The target is a head decoration protein from Acinetobacter, possibly a single domain of it: MVQTVTDSHSAVTDVIAWEVEGNHRPSRKNVTIAASQSLVNGQVIAFDGSGNVIKFSVQATNAAAGIYIGDPVVTGSGQTAQGVVIARDARFAEGKLAYASGVTAGEKTNAVTALAALNILPVRSA

The starting design is a nanobody (VHH), numbered sequentially along its chain: QVQLQESGGGLVQPGGSLRLSCAASGTTIRDLIMGWYRQAPGKERELVASIYPGDVTFYAESVEGRFTISRDNVKNTLYLQMNSLKPEDTAMYYCRDLYDMSWGQGTQVTVSS

Predicted complex (target, then binder):
Amino acid sequence: MVQTVTDSHSAVTDVIAWEVEGNHRPSRKNVTIAASQSLVNGQVIAFDGSGNVIKFSVQATNAAAGIYIGDPVVTGSGQTAQGVVIARDARFAEGKLAYASGVTAGEKTNAVTALAALNILPVRSA
Amino acid sequence: QVQLQESGGGLVQPGGSLRLSCAASGTTIRDLIMGWYRQAPGKERELVASIYPGDVTFYAESVEGRFTISRDNVKNTLYLQMNSLKPEDTAMYYCRDLYDMSWGQGTQVTVSS
């Protein structure tokens, strides 16, 4: 008998198949999310010039640097929030990353290439 | 503590070249995402080039084909080779790892006839 767990929410494990835990180079990084952002579990992110998390959109101007994990978060004008991203050494389910509206297939490929350079690599969804 | 020191800026004519350097101490840049940012007067800082572990690089559209980011892991130094400089490249240039929230002094690049 195959057990299948279906969750109406996008849980972290729907996106992240494997990560490094503990106190030596863990995959997760605590971050500040910039104002005027709307992030969902699996959102590809970049850092702005203040070191705050923004949505990835174009690799040339906001370098893909990780994957947001957790509950959906929305920040307003002038508002920041705390969150967690996968910043290194992880595996994500192929096809489960979220992108900002309008991100092209080429830019998604650029983002995956950038994430692969951080040892954040796709695995097939089961 | 991590310290990054930019150098190599100066005054240059349009079409000229400069090579910026960023000496790092307190960290090894080999495994970091490193970037060059610039800030022109009255504008926000913008990323112009980034380099990932394994030397995967990306460039802002405005500098693609003219600027080259590189690093020397033995000297622990990041570089930006800037060719075919234009007046719009005039700015203060900064290096950082992409996670750092602090900015140093930078190095001024001025492109004018």

All structures and outcomes described here were computed with a structural model and, though plausible, have not been verified by experiment.

The first round made P53L and V56K in CDR2 of the binder, and the variant ranked far worse than the starting design. P53 had rested against the target's L118 and V56 against its A117, neighbours on a helix, but the variant could not be placed with confidence. Removing proline may have loosened the loop, and a charged lysine seemed a poor partner for a nonpolar patch.

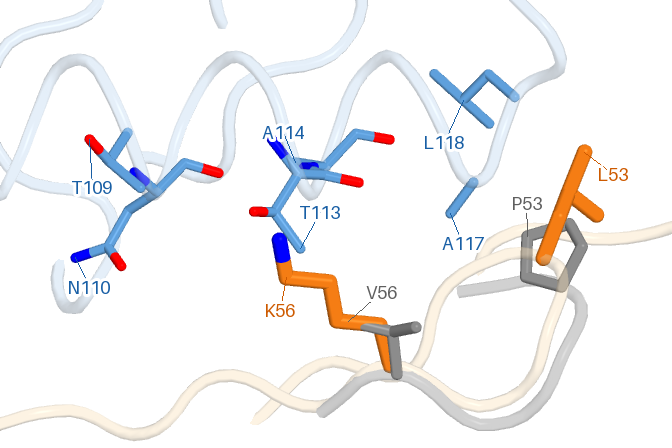
P53L and V56K are overlaid on the earlier pose near the target's A117 and L118, with old side chains gray, new ones orange and target residues blue. In every panel, a dashed line is a polar contact in that particular model; the discussion ignores those that don't recur across predictions.

The second round combined P53G, V56L and F58L, which were predicted to weaken binding greatly. The original residues had covered the target's L118, A117 and A114 respectively, and with all of them replaced no reliable pose emerged. Glycine adds flexibility and has no side chain to offer L118, while leucine lacks the broad face of phenylalanine, so CDR2 may have lost both shape and contact area.

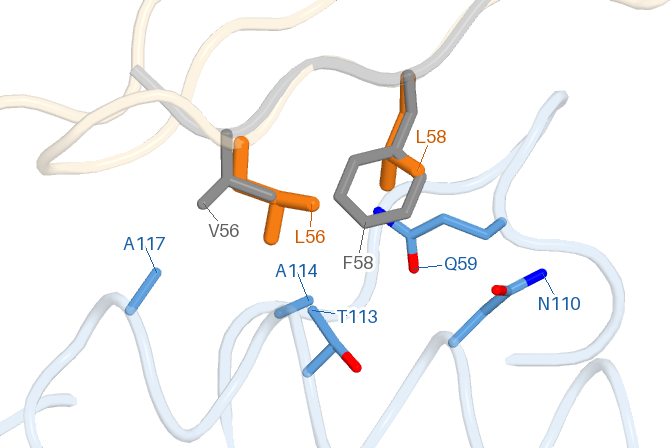
F58L and V56L are superposed on the earlier pose beside the target's T113, A114 and A117.

With Y52W and F58Y, the third round came out far behind in the prediction. The binder's Y52 had sat among the target's A63, A114, A117 and L118 and hydrogen bonded to the backbone of A64, with F58 alongside on A114. The model found no convincing arrangement for the variant. Tryptophan is bulkier than tyrosine and lacks its hydroxyl, so it may not have suited this niche, although the added hydroxyl at position 58 could also have interfered.

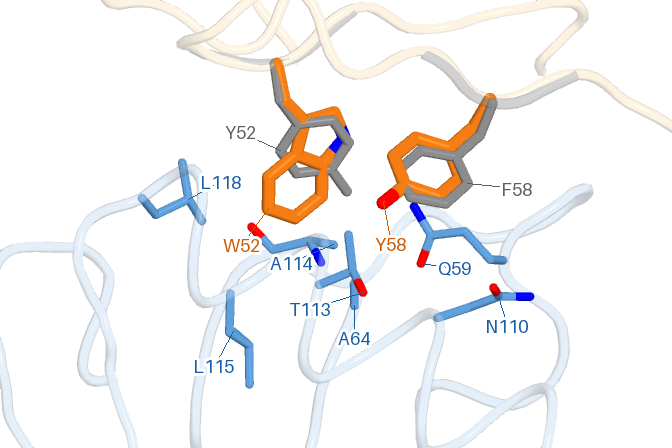
Y52W and F58Y appear on the earlier pose with the target's Q59, A64, A114 and L118.

Round four introduced F58P and Y59A, leaving the design much less likely to bind, by the model. The binder's F58 had leaned on the target's A114, whereas Y59 had only grazed A60. The variant's position was uncertain. Proline removes the aromatic ring and restricts the backbone, and alanine might have deprived the nanobody of internal support from Y59.

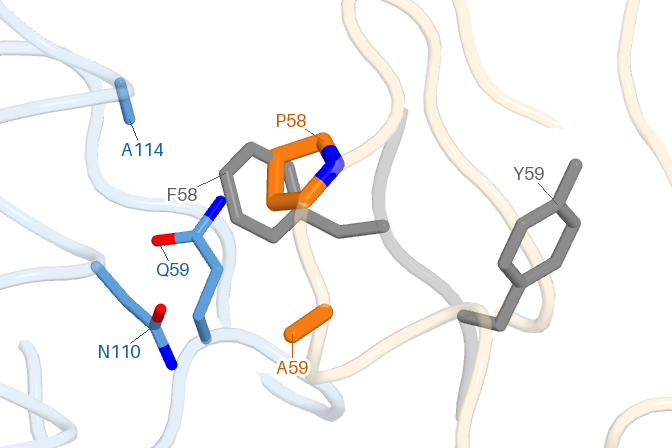
F58P and Y59A are laid over the earlier pose near the target's Q59, N110 and A114.

In round five, Y52F and F58Y were joined by L98R in CDR3, and the result ranked far worse. No dependable pose was obtained. Phenylalanine kept the ring at position 52 but could not reproduce its hydrogen bond to the target's A64 backbone, and arginine put a charge where L98 had brushed the nonpolar F47. Both were plausible costs, but F58Y, shared with round three, remained a suspect too.

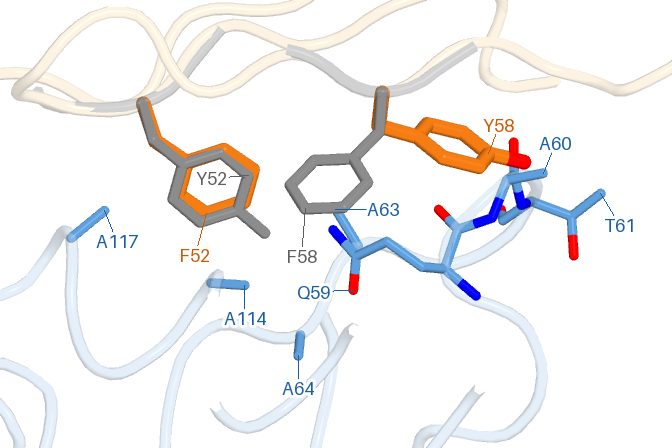
Y52F and F58Y are overlaid on the earlier pose among the target's Q59, A63, A64 and A114.

Round six paired R30E in CDR1 with P53L, a combination predicted to diminish binding sharply. The binder's R30 had made no consistent contact, P53 had touched the target's L118, and the variant again failed to settle in a clear position. The recurrence of P53L suggested that proline's ring mattered beyond simply being hydrophobic, though the charge reversal could have acted at a distance.

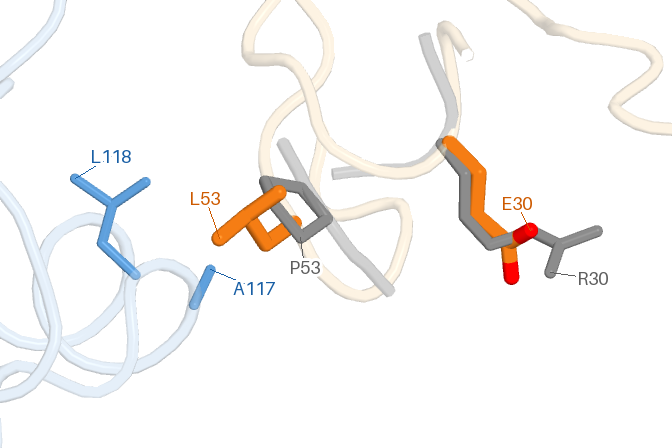
P53L and R30E are shown on the earlier pose with the target's A117 and L118.

Round seven brought R30K and Y99W, and the design came out ahead in the prediction. Like the arginine before it, K30 had no lasting contact with the target. In CDR3, W99 kept the tyrosine's contacts with the target's K29 and F47 and also reached A87. Elsewhere, the binder's L47 picked up the target's T61, and M101 picked up its S50. The larger indole ring probably covered this surface more fully, although its effect was not separated from that of R30K. Both changes were carried forward as the working design.

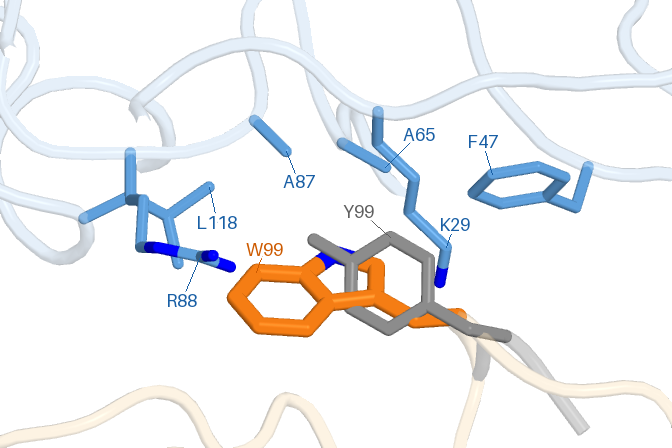
Y99W is shown with the target's K29, F47, A87 and R88.

Round eight applied Y52H, P53G and V56N to that design and was predicted to weaken binding severely. In the working design, Y52 hydrogen bonded to the target's Q59 as well as the A64 backbone, while Y52, P53 and V56 together covered the helix around A117 and L118. The variant had no trustworthy placement. Histidine was probably too short to stand in for tyrosine, and glycine and asparagine offered the helix little nonpolar surface.

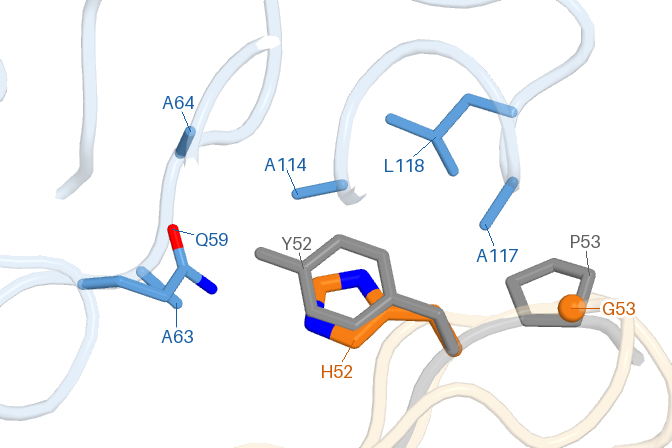
Y52H and P53G are superposed on the earlier pose near the target's Q59, A64, A117 and L118.

F58K and Y59F followed in round nine and ranked far worse than the working design. The binder's F58 had lain against the target's Q59, N110 and A114, with Y59 just skimming A60, and the model could not confidently position the variant. Trading a flat ring for a flexible, charged chain looked more disruptive than dropping a peripheral hydroxyl, but neither was tested alone.

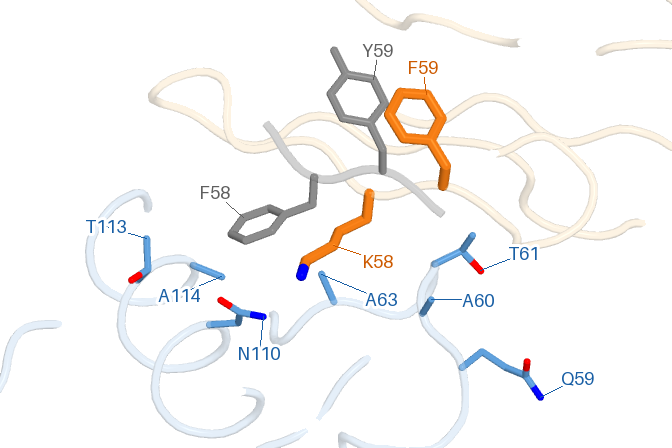
F58K and Y59F are drawn with the target's Q59, A60, N110 and A114.

Round ten altered CDR3 with R96E, L98I and D100T, making binding far less likely, by the model. R96 had hydrogen bonded to the backbone of the target's G49, L98 had lightly touched F47 and A63, and D100 had no regular partner. No clear pose remained. Arginine can donate hydrogen bonds to backbone carbonyls, whereas the shorter, negatively charged glutamate cannot, which offered one likely explanation.

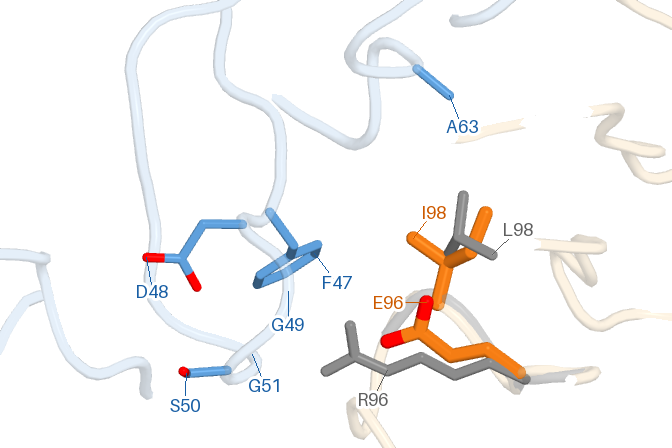
L98I and R96E are overlaid on the earlier pose beside the target's F47, D48, G49 and A63.

The eleventh round, I33L with P53I, fell far behind in the prediction. The binder's I33 in CDR1 had contacted the target's A65 and L118, sharing the latter with P53, and the variant's placement was unreliable. Both replacements were hydrophobic, so shape or backbone geometry was the likelier problem. Isoleucine, like leucine and glycine, would not have constrained the loop as proline did.

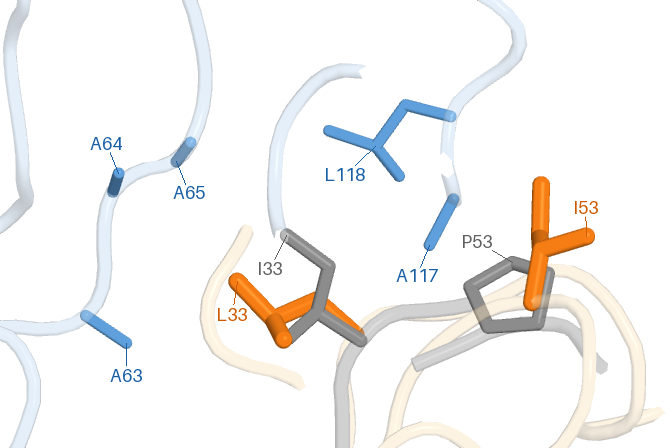
I33L and P53I are laid over the earlier pose near the target's A65 and L118.

The twelfth round combined I33L, V56L and L98F, which were predicted to boost binding. L33 kept the target's A65 but let go of L118, and L56 met T113 instead of A117. F98 made only glancing contact with K29 and F47. Around them, the binder's L47 gained A63, W99 gained R88 and M101 gained the target's F47, while Y52 lost A63, F58 lost A114 and W99 lost F47.

These exchanges suggested a modest repacking, but did not reveal which change helped. They did show that I33L and V56L could be accommodated, pointing suspicion in rounds eleven and two toward the changes that had accompanied them. All three changes entered the working design.

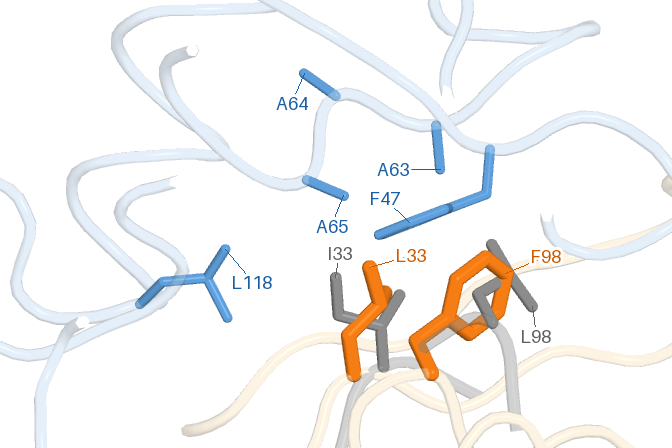
I33L and L98F are shown with the target's F47, A63, A65 and L118.

Round thirteen tried S50Y in the binder's CDR2 along with the reversion F98L, and ranked far worse. Y50 pressed against the target's A63, which serine had scarcely reached, and L98 lay against F47. The binder's Y37 and W99 gained contacts too. However, its L47 lost A63, and R96 lost its hydrogen bonds to the backbone of the target's D48 and G49. Since earlier working designs had contained L98, the bulky tyrosine was the more likely cause, perhaps crowding out better interactions.

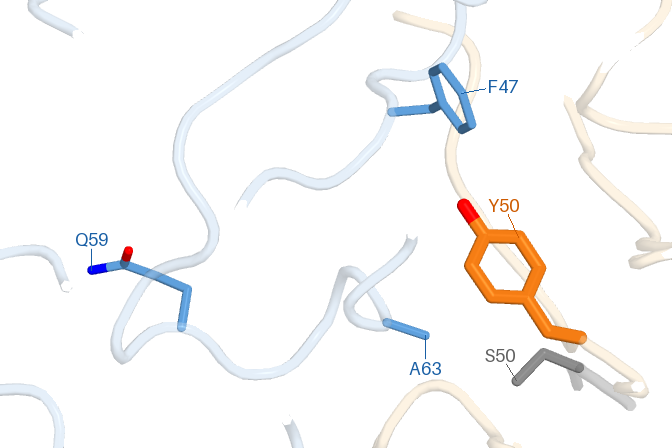
S50Y is drawn beside the target's F47, Q59 and A63.

Y52L, Y59W and W99Y, made together in round fourteen, were predicted to diminish binding greatly. The variant could not be located reliably on the target. Leucine could not supply Y52's hydrogen bonds to the target's Q59 and A64, and tyrosine offered a smaller ring where W99 had spanned K29, A87 and R88. Both ends of the interface were probably disturbed, and the part played by the peripheral Y59W was unknown.

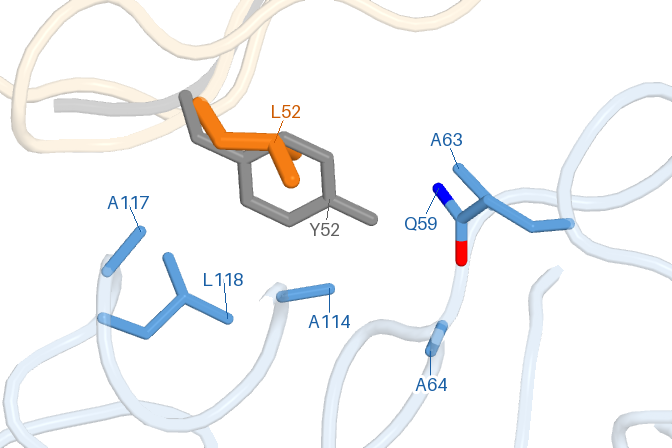
Y52L is superposed on the earlier pose among the target's Q59, A64, A114 and L118.

Round fifteen made L33V, F98Y and W99Y, and the model judged the design much less likely to bind. The pose shifted, and the shorter V33 left the target's A65 and only brushed L118. Y98 met F47 and A65 and hydrogen bonded to the A63 backbone. Y99 kept K29 and A87, gave up R88, and added F47 and A65, including a hydrogen bond to the A65 backbone. Meanwhile the binder's L47 lost A63, and R96 lost its bond to G49. The new contacts evidently did not make up for what the shift disturbed.

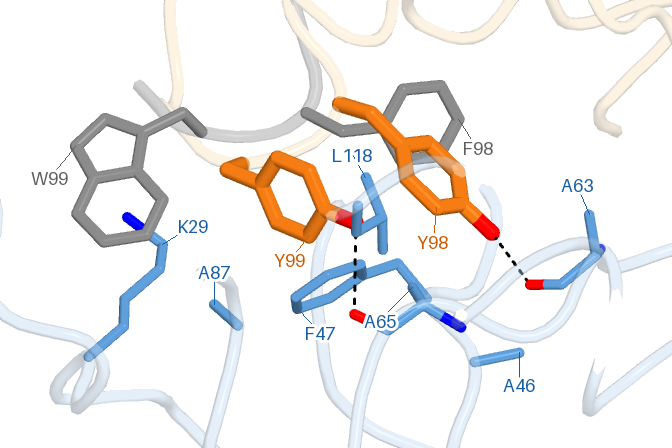
W99Y and F98Y are shown with the target's K29, F47, A63, A65 and A87.

In round sixteen, D31Y, L56R and Y59L came out far behind in the prediction. The binder's D31 and Y59 had been at the fringes, near the target's R25 and A60, while L56 had rested on T113. No credible pose was found. Arginine, like the lysine and asparagine tried earlier at position 56, may have been too polar for this stretch of helix, though none was tested alone.

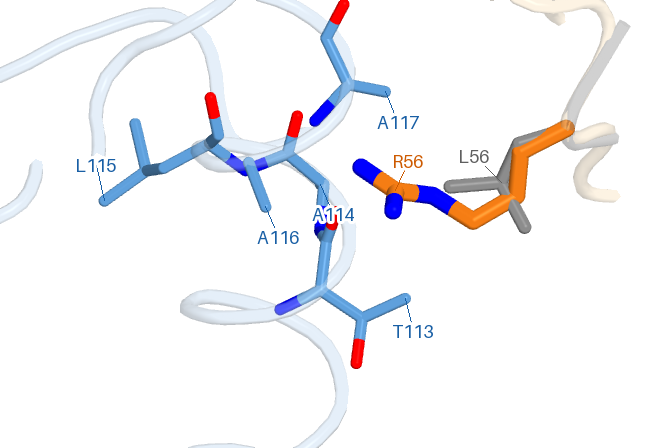
L56R is overlaid on the earlier pose next to the target's T113, A114 and A117.

Round seventeen, with Y59S and W99Q, was predicted to weaken binding substantially. The binder's S59 grazed the target's A60 just as tyrosine had. Q99 touched K29 and F47 but lacked tryptophan's contacts with A87 and R88, and its backbone no longer hydrogen bonded to K29. The binder's W103 gained G49, while R96 lost its bond to the D48 backbone. A narrow, polar glutamine probably could not replace the broad indole, although Y59S might have acted through the nanobody's fold.

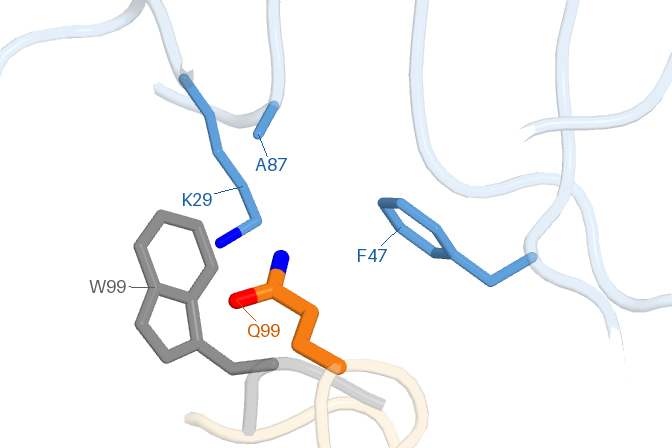
W99Q is shown near the target's K29, F47 and A87, with the old binder laid onto the new pose.

The double change F58L and Y59L in round eighteen ranked far worse. The binder's L58 touched the target's A63 instead of Q59, and L59 made no persistent contact. Y52 gained A63 and Y37 gained G49, but Y52 lost its hydrogen bond to the target's Q59, and the binder's L47 lost A63. This suggested that the ring of F58 had helped hold that glutamine in place for Y52.

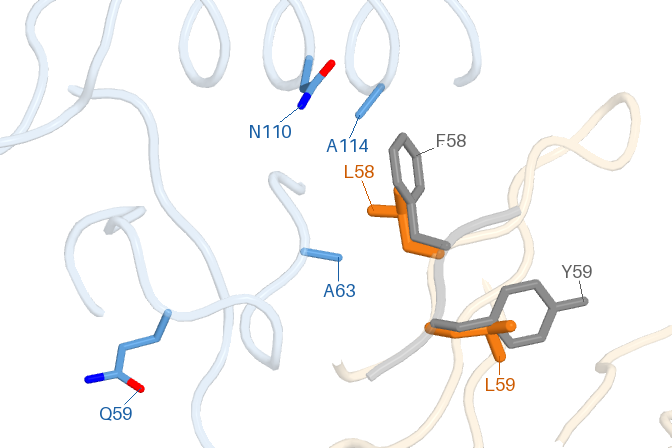
F58L and Y59L are drawn with the target's Q59, A63, N110 and A114.

Round nineteen paired P53L with W99V, and binding became far less likely, by the model. P53 had contacted the target's L118 and W99 had covered K29, A87 and R88, whereas the variant had no well-defined pose. Valine was probably too small to span that surface, and the loss of proline may again have unsettled CDR2.

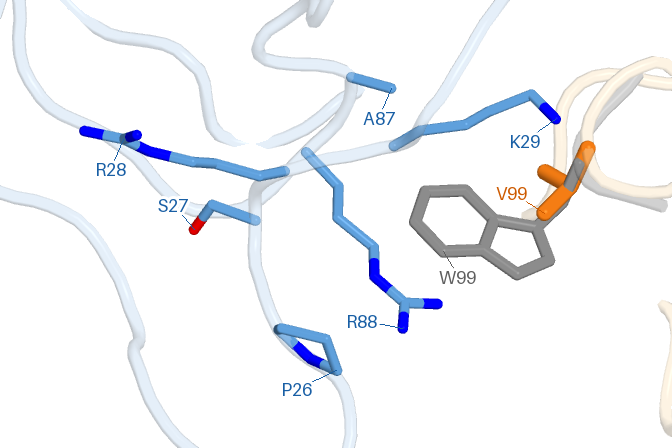
W99V is laid over the earlier pose beside the target's K29, A87 and R88.

The best design overall was the one from round twelve, carrying R30K, I33L, V56L, L98F and Y99W. It ranked far better than the starting design and had a confidently predicted interface.

Its sequence was: QVQLQESGGGLVQPGGSLRLSCAASGTTIKDLLMGWYRQAPGKERELVASIYPGDLTFYAESVEGRFTISRDNVKNTLYLQMNSLKPEDTAMYYCRDFWDMSWGQGTQVTVSS

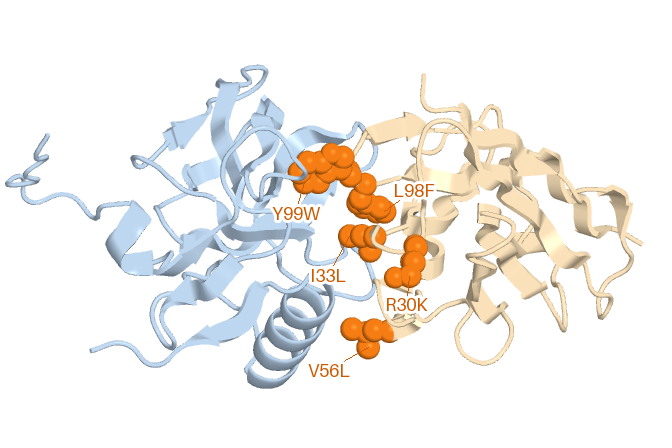
The whole final complex is shown with the target pale blue, the binder pale orange and the side chains that differ from the start as orange spheres.

Against the target's helix from T113 to L118 and the nearby Q59 and A64, the predictions favored a precisely shaped, largely nonpolar CDR2. That meant tyrosine at binder position 52 for both its ring and its hydrogen bonds, proline at 53 against L118, an aliphatic residue such as leucine at 56, and phenylalanine at 58 against Q59. In CDR3 they favored arginine at 96 to bond with the backbone of the target's D48 and G49, and tryptophan at 99 across K29, A87 and R88. The binder's L33, L47 and M101 added hydrophobic contacts with the target's A65, its T61 to A63 loop, and its K29 and F47 respectively, with F98 fitting lightly alongside.

The predictions argued against replacing Y52, P53, F58 or R96, putting polar or charged residues at 56, adding bulk at 50, or shrinking 99. Every variant that altered the binder's Y59 also ranked far worse, despite its slight contact with the target. Because all changes were made in groups, these preferences remained inferences, but the designs that came out ahead had kept the hydrogen bonding residues Y52 and R96 and adjusted the hydrophobic side chains around them.